# A nanobody interface with an archaeal HTH marR-type protein

The target was an HTH marR-type domain-containing protein from Archaea.

Target sequence: MKKRESLVLDEKDDKAVQIFTDLGMPKNMAKTLLYLSQVPECKSVDIEQCANMRQPEVSNTINELRRRGWVKKRDLKKKSKGRPIHIYKPTTNLSEIIKTFEQEKLKEIECVKNDISELKNIIASR

Starting nanobody, numbered sequentially along the chain: QVQLQESGGGLVQPGGSLRLSCIASGRIPRNYEMGWFRQVPGKERTFVSGINWAAGTTYYVNSVKGRFTISRDRAKNTVYLQMNSLKPEDTAVYYCAAWRFGSPVDYWGQGTQVTVSS

Predicted complex (target, then binder):
Amino acid sequence: MKKRESLVLDEKDDKAVQIFTDLGMPKNMAKTLLYLSQVPECKSVDIEQCANMRQPEVSNTINELRRRGWVKKRDLKKKSKGRPIHIYKPTTNLSEIIKTFEQEKLKEIECVKNDISELKNIIASR
Amino acid sequence: QVQLQESGGGLVQPGGSLRLSCIASGRIPRNYEMGWFRQVPGKERTFVSGINWAAGTTYYVNSVKGRFTISRDRAKNTVYLQMNSLKPEDTAVYYCAAWRFGSPVDYWGQGTQVTVSS
Repeated sequence: MKKRESLVLDEKDDKAVQIFTDLGMPKNMAKTLLYLSQVPECKSVDIEQCANMRQPEVSNTINELRRRGWVKKRDLKKKSKGRPIHIYKPTTNLSEIIKTFEQEKLKEIECVKNDISELKNIIASR
Repeated sequence: QVQLQESGGGLVQPGGSLRLSCIASGRIPRNYEMGWFRQVPGKERTFVSGINWAAGTTYYVNSVKGRFTISRDRAKNTVYLQMNSLKPEDTAVYYCAAWRFGSPVDYWGQGTQVTVSS
């Protein structure tokens, strides 16, 4: 069930999410990247609202995006009672992320070709 | 399933180098990544470096860029972490890890201690 009706993502974004997912990118990661490409920076609650995700899902997604070097975090000082406010922003534009993703997919295809070639050699040696 | 075994930790002076190795028992699927996390007592494990198993694409946390280099040898089912210009803040238990792209870690090693102290 969606928590909110007003999402930043539009019909083109939904199509892009579907394509990313078909190519092996998790849906939540794709939605988060598309949102982040449209804002200069955000908090986790903004992602929660925009992508209709629960906070644990936002946290996991952000951790993966930071591991890939696609999102960076900075902390704002907060009043004494809370944890620091985490601010997230993309490290590069979506076009560069797609280029990186494309290159990884092309290399994976070469790996498949090489595995098939090796399999053929093994069978031929019998 | 995949089992991970680290080696190469130890005590080193600031500015020194260490090379960690992690051997996987079992086949690592093409859609997997391997890498290293580290943990300081009382803190959560944090990401250090990763490599896409099939494509060989590498990535690093900012604090280690230029000092650490991850690599892999698919024939030996091994991932390496070359750690140069070590600093006291690099002191931690280093864990080898394996996971599917975009997913939480599936497999952890037992960890190897790295201590940087004069």

All structures and effects on binding described here came from prediction, and none was measured.

## CDR2 and the CDR3 loop

The mutant combining T57→V and Y59→I in CDR2 with G102→F in CDR3 scored far below the starting design. Originally, binder T57 lay against target E104, Y59 rested on target R67 and R68, and G102 only grazed target P26, M29 and E64. The mutant could not be placed on the target with confidence, so the loss could not be traced to any one mutation.

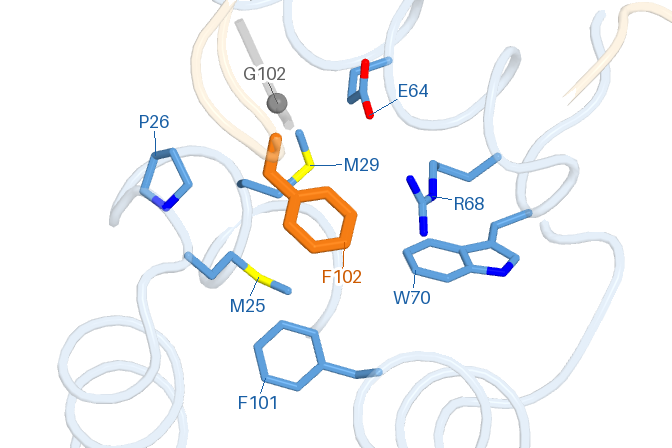
Binder G102→F is shown with target M25, P26, M29, E64, R68, W70 and F101, with the old side chain in gray, the new one in orange and target residues in blue. The close-ups each come from a single predicted structure, whose polar contacts are dashed; some don't hold up in repeat predictions, and the text doesn't count them.

G102→M on its own scored above the starting design. Where glycine had offered no side chain, methionine packed against target P26, M29, L65, R68 and W70. Its flexible, nonpolar chain probably suited this largely hydrophobic patch. Neighboring binder F101 gave up its contacts with target P26, M29 and R68, while in CDR2, N52 came to rest on target E104 and T57 formed a hydrogen bond to it. This mutant became the current lead.

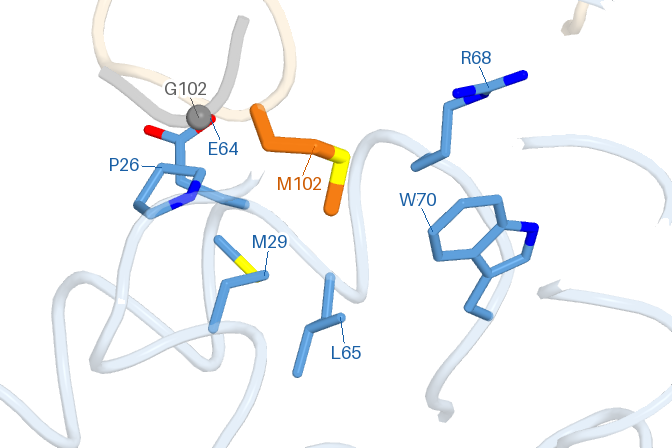
Binder G102→M is shown with target P26, M29, E64, L65, R68 and W70.

Combining T57→Y with the CDR3 mutations P104→R and V105→Q gave a mutant that scored far below the current lead. Binder T57 had been hydrogen-bonded to target E104, whereas P104 had only brushed target E64 and R67, and V105 only R67. No reliable complex emerged. Extra bulk at position 57 or a change in loop shape on losing the proline were both possible causes, but the mutations were not separated.

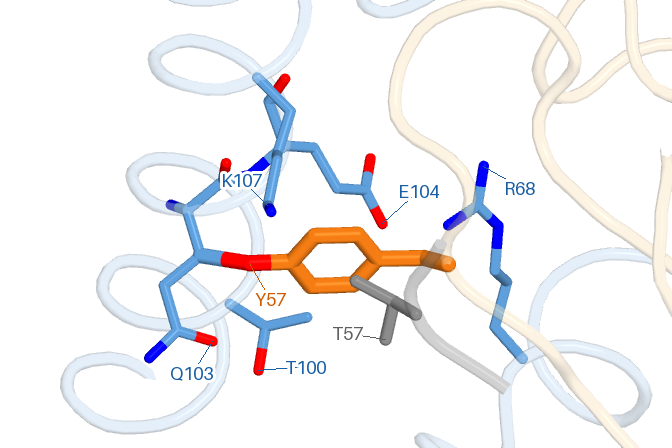
Binder T57→Y is shown with target R68, T100, Q103, E104 and K107.

## CDR1 and CDR2 against the target helices

R30→Y in CDR1 scored above the current lead. The arginine had touched target C111 and formed a salt bridge with D115. Tyrosine lay along target E108, C111, V112 and D115, and made a hydrogen bond to D115. Broader coverage of the helix by the ring, with a polar link retained, apparently outweighed the lost charge pair. The mutation was carried forward.

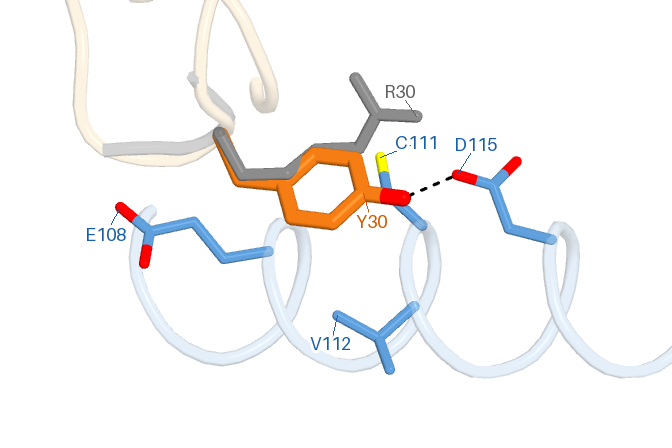
Binder R30→Y is shown with target E108, C111, V112 and D115.

The CDR2 mutant Y59→W scored about level with the current lead. Tyrosine had packed against target R67 and R68, while tryptophan kept the R68 contact and hydrogen-bonded to the backbone of R67. This looked like an even exchange of interactions, and Y59 was retained.

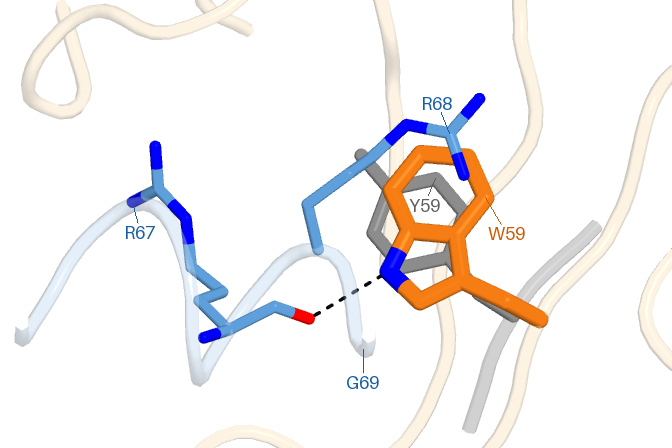
Binder Y59→W is shown with target R67, R68 and G69.

Together, E33→D in CDR1 and N52→H and T57→S in CDR2 scored above the current lead. The shorter D33 preserved the salt bridge to target R68 without the close approach to the like-charged target E104 that E33 had made. H52 kept the asparagine's packing on E104 and also reached target E108, where it packed and formed a hydrogen bond. S57 maintained the hydrogen bond to E104 but lost the threonine's packing, and binder F101 regained contact with target R68.

Reduced repulsion and the new link to E108 were both plausible contributors, although their shares could not be separated here. All three mutations entered the current lead.

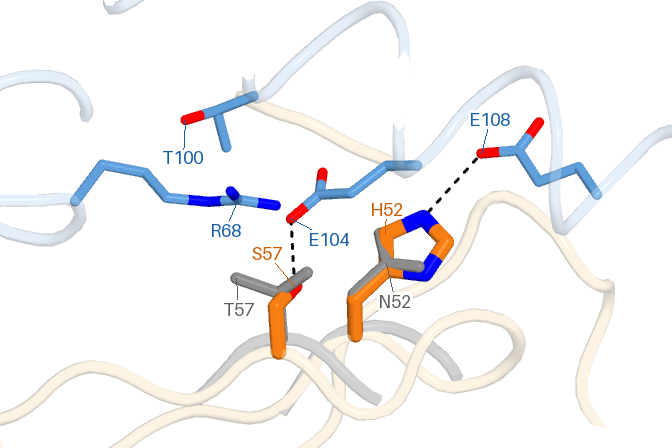
Binder N52→H and T57→S are shown with target R68, T100, E104 and E108.

## The hydrophobic patch and the CDR2 surface

A mutant carrying A55→P, Y59→F and M102→Q scored far below the current lead. Binder A55 had sat against target E104 and K107, Y59 against R67 and R68, and M102 against P26, M29, E64, L65, R68 and W70. The mutant had no dependable binding pose. Proline could have distorted CDR2, and a polar glutamine could have fitted poorly in the hydrophobic patch, but neither was tested alone.

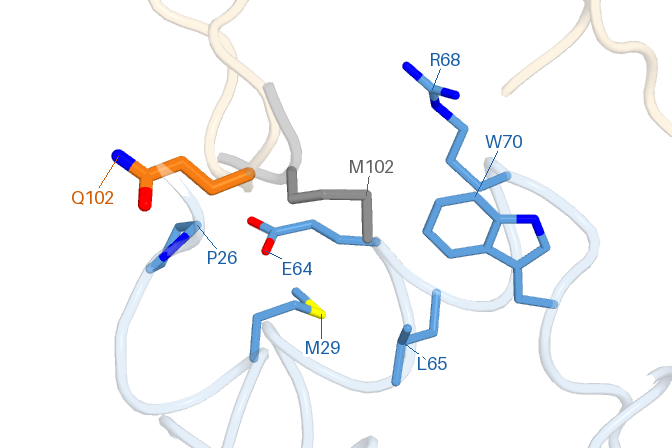
Binder M102→Q, laid onto the earlier design's pose, is shown with target P26, M29, E64, L65, R68 and W70.

With F101→L in CDR3, the design scored below the current lead. The binder's phenylalanine had packed against target M25, R68, W70 and F101, but leucine barely reached target P26 and R68. The binder also lost the salt bridge from D33 to R68, the contact of M102 with L65 and the backbone hydrogen bond from S103 to R67. Hydrophobic character alone therefore seemed insufficient, and the aromatic ring may have helped to seat the surrounding residues.

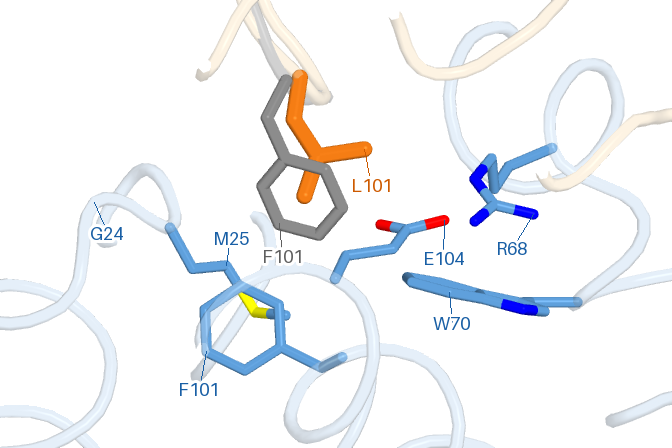
Binder F101→L is shown with target G24, M25, R68, W70, F101 and E104.

S57→I scored roughly the same as the current lead and was not adopted. The serine's hydrogen bond to target E104 gave way to isoleucine packing against T100 and E104. The added nonpolar contact presumably made up for the lost polar one.

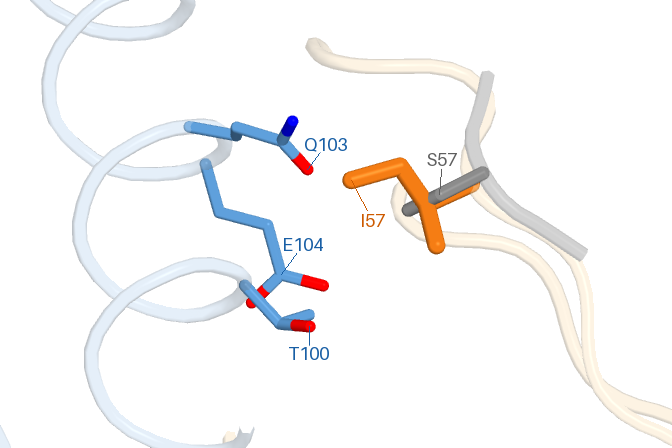
Binder S57→I is shown with target T100, Q103 and E104.

The CDR2 mutant A54→H scored below the current lead. Alanine had fitted against target K107 and E108, whereas histidine contacted E108 and C111. Binder N31 gained hydrogen bonds to the backbone of target G24 and, through its own backbone, to E108. However, Y30 no longer packed on target D115, D33 lost its salt bridge to R68, and H52 lost its hydrogen bond to E108. The larger side chain appeared to shift the binder at the expense of established contacts.

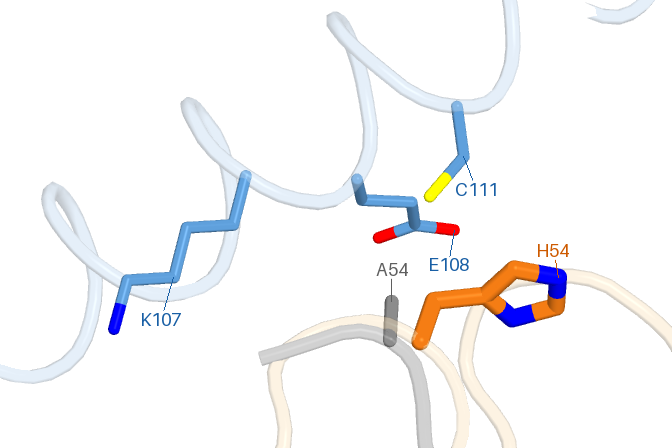
Binder A54→H is shown with target K107, E108 and C111.

## Positions facing the target's glutamates and arginines

H52→K scored far below the current lead. Histidine had packed against target E104 and E108 and hydrogen-bonded to E108, and the lysine mutant yielded no trustworthy pose to compare with it. A positive charge might have been expected to suit these glutamates, and the contacts did not explain the drop. A long, flexible chain may simply have been a poor substitute for the compact ring.

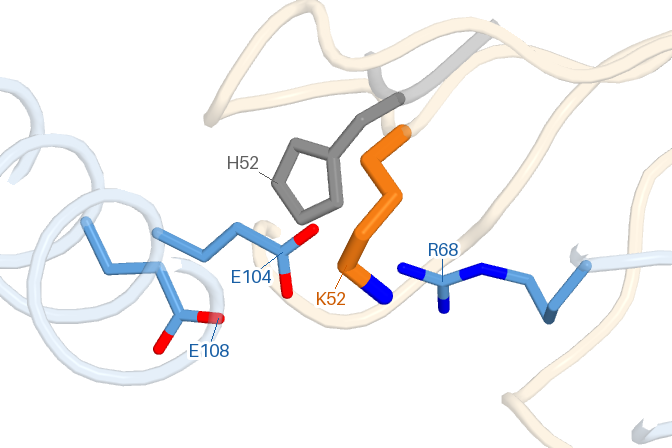
Binder H52→K is shown with target R68, E104 and E108.

The combination of H52→N, F101→N and P104→F also scored far below the current lead, and its position on the target was uncertain. It removed the histidine that engaged target E104 and E108, the ring that packed on target M25, R68, W70 and F101, and a proline that just touched E64. Earlier designs had accommodated N52, while even leucine had been unfavorable at binder position 101. F101→N was thus a reasonable suspect, though it was not isolated.

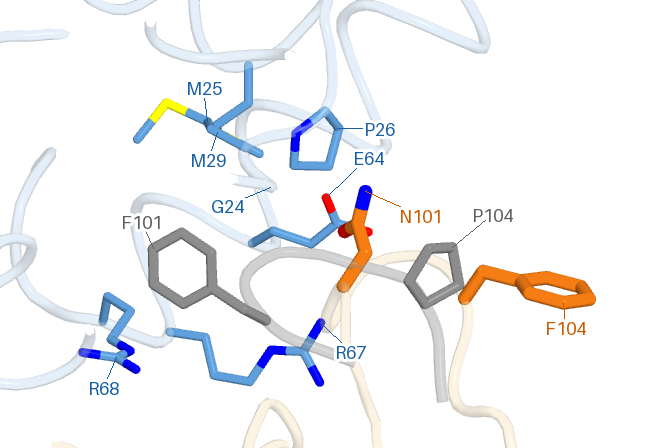
Binder F101→N and P104→F, laid onto the earlier design's pose, are shown with target G24, M25, P26, M29, E64, R67 and R68.

For V105→I, the mutant scored on a par with the current lead. Both side chains made only glancing contact with target R67, so the additional carbon probably had little to pack against. Valine was kept.

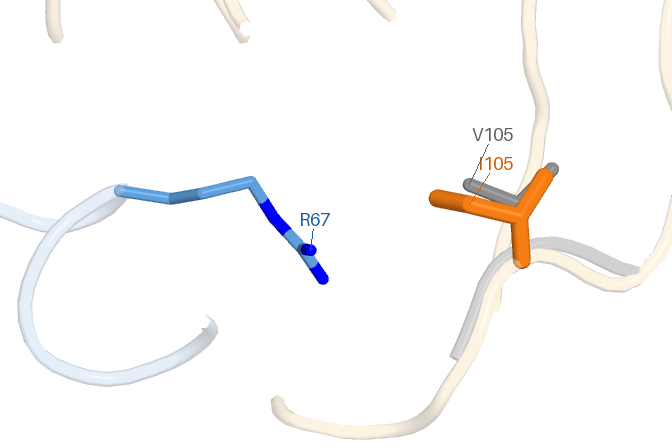
Binder V105→I is shown with target R67.

H52→S scored below the current lead. Serine formed a hydrogen bond to target E104, but lost the histidine's packing on E104 and E108 and its hydrogen bond to E108. A small polar group apparently could not replace a ring spanning both glutamates.

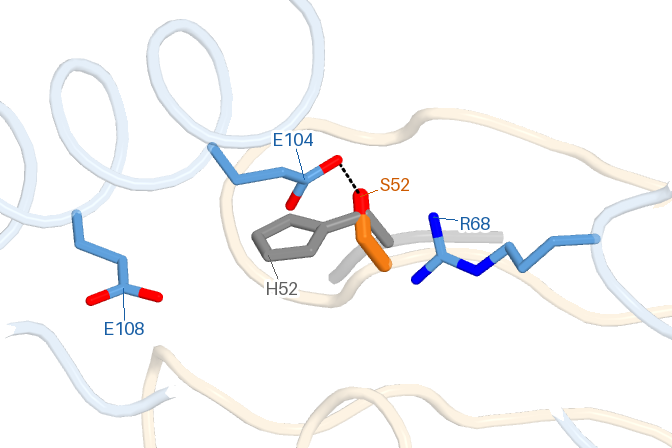
Binder H52→S is shown with target R68, E104 and E108.

Y59→F alone scored neither clearly above nor below the current lead, and was not carried forward. Phenylalanine packed on target R67 and R68 as tyrosine had, suggesting that the hydroxyl contributed little. This also made A55→P, M102→Q or a combined effect the likelier cause of the earlier drop in the mutant that included Y59→F.

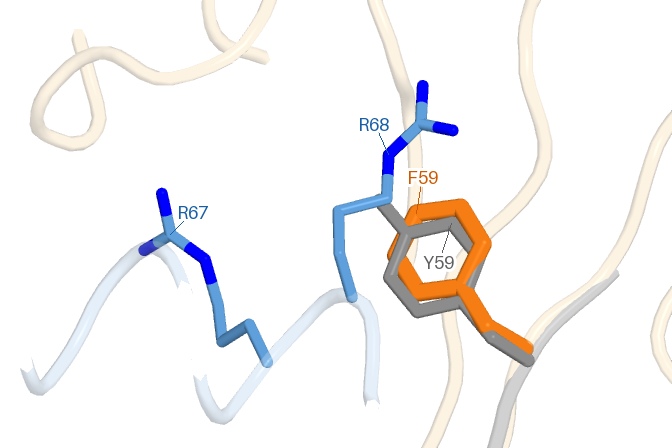
Binder Y59→F is shown with target R67 and R68.

The A54→Y mutant scored below the current lead. Like histidine, tyrosine contacted target E108 and C111 in place of K107 and E108. Binder N31 again gained hydrogen bonds to target G24 and E108, and S57 packed on E104. Meanwhile, Y30 lost its packing on target C111 and D115, and the salt bridge from D33 to R68 disappeared. The similar pattern with both rings suggested that position 54 had little room for bulk.

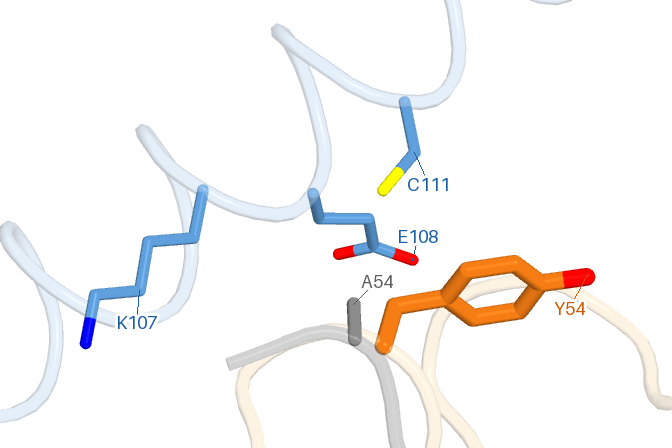
Binder A54→Y is shown with target K107, E108 and C111.

## The assembled interface

The best design carried R30→Y, E33→D, N52→H, T57→S and G102→M. It scored far above the starting nanobody, and its interface was predicted with confidence.

Final sequence: QVQLQESGGGLVQPGGSLRLSCIASGRIPYNYDMGWFRQVPGKERTFVSGIHWAAGSTYYVNSVKGRFTISRDRAKNTVYLQMNSLKPEDTAVYYCAAWRFMSPVDYWGQGTQVTVSS

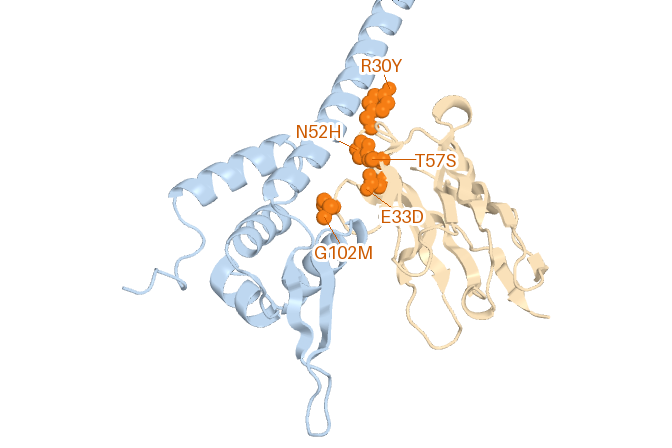
The whole final complex is shown with the target in pale blue, the binder in pale orange and the side chains that differ from the start as orange spheres.

At the target's hydrophobic patch around M25, P26, M29, L65 and W70, the predictions favored an aromatic ring at binder position 101 and a flexible, nonpolar methionine at 102. Around target R67 and R68, they favored a short acidic residue at binder position 33 and accepted tyrosine, phenylalanine or tryptophan at 59. Binder F37, F47 and W99 also packed on R67, and the S103 backbone hydrogen-bonded to it, although these positions were never varied.

Along the target helix from E104 to D115, the predictions favored side chains that both packed and formed hydrogen bonds, namely tyrosine at binder position 30 and histidine at 52. A small alanine was preferred at 54, while 57 accepted serine or isoleucine and 105 accepted valine or isoleucine. The predictions argued against bulky rings at 54, lysine or serine at 52, and loss of the aromatic side chain at 101.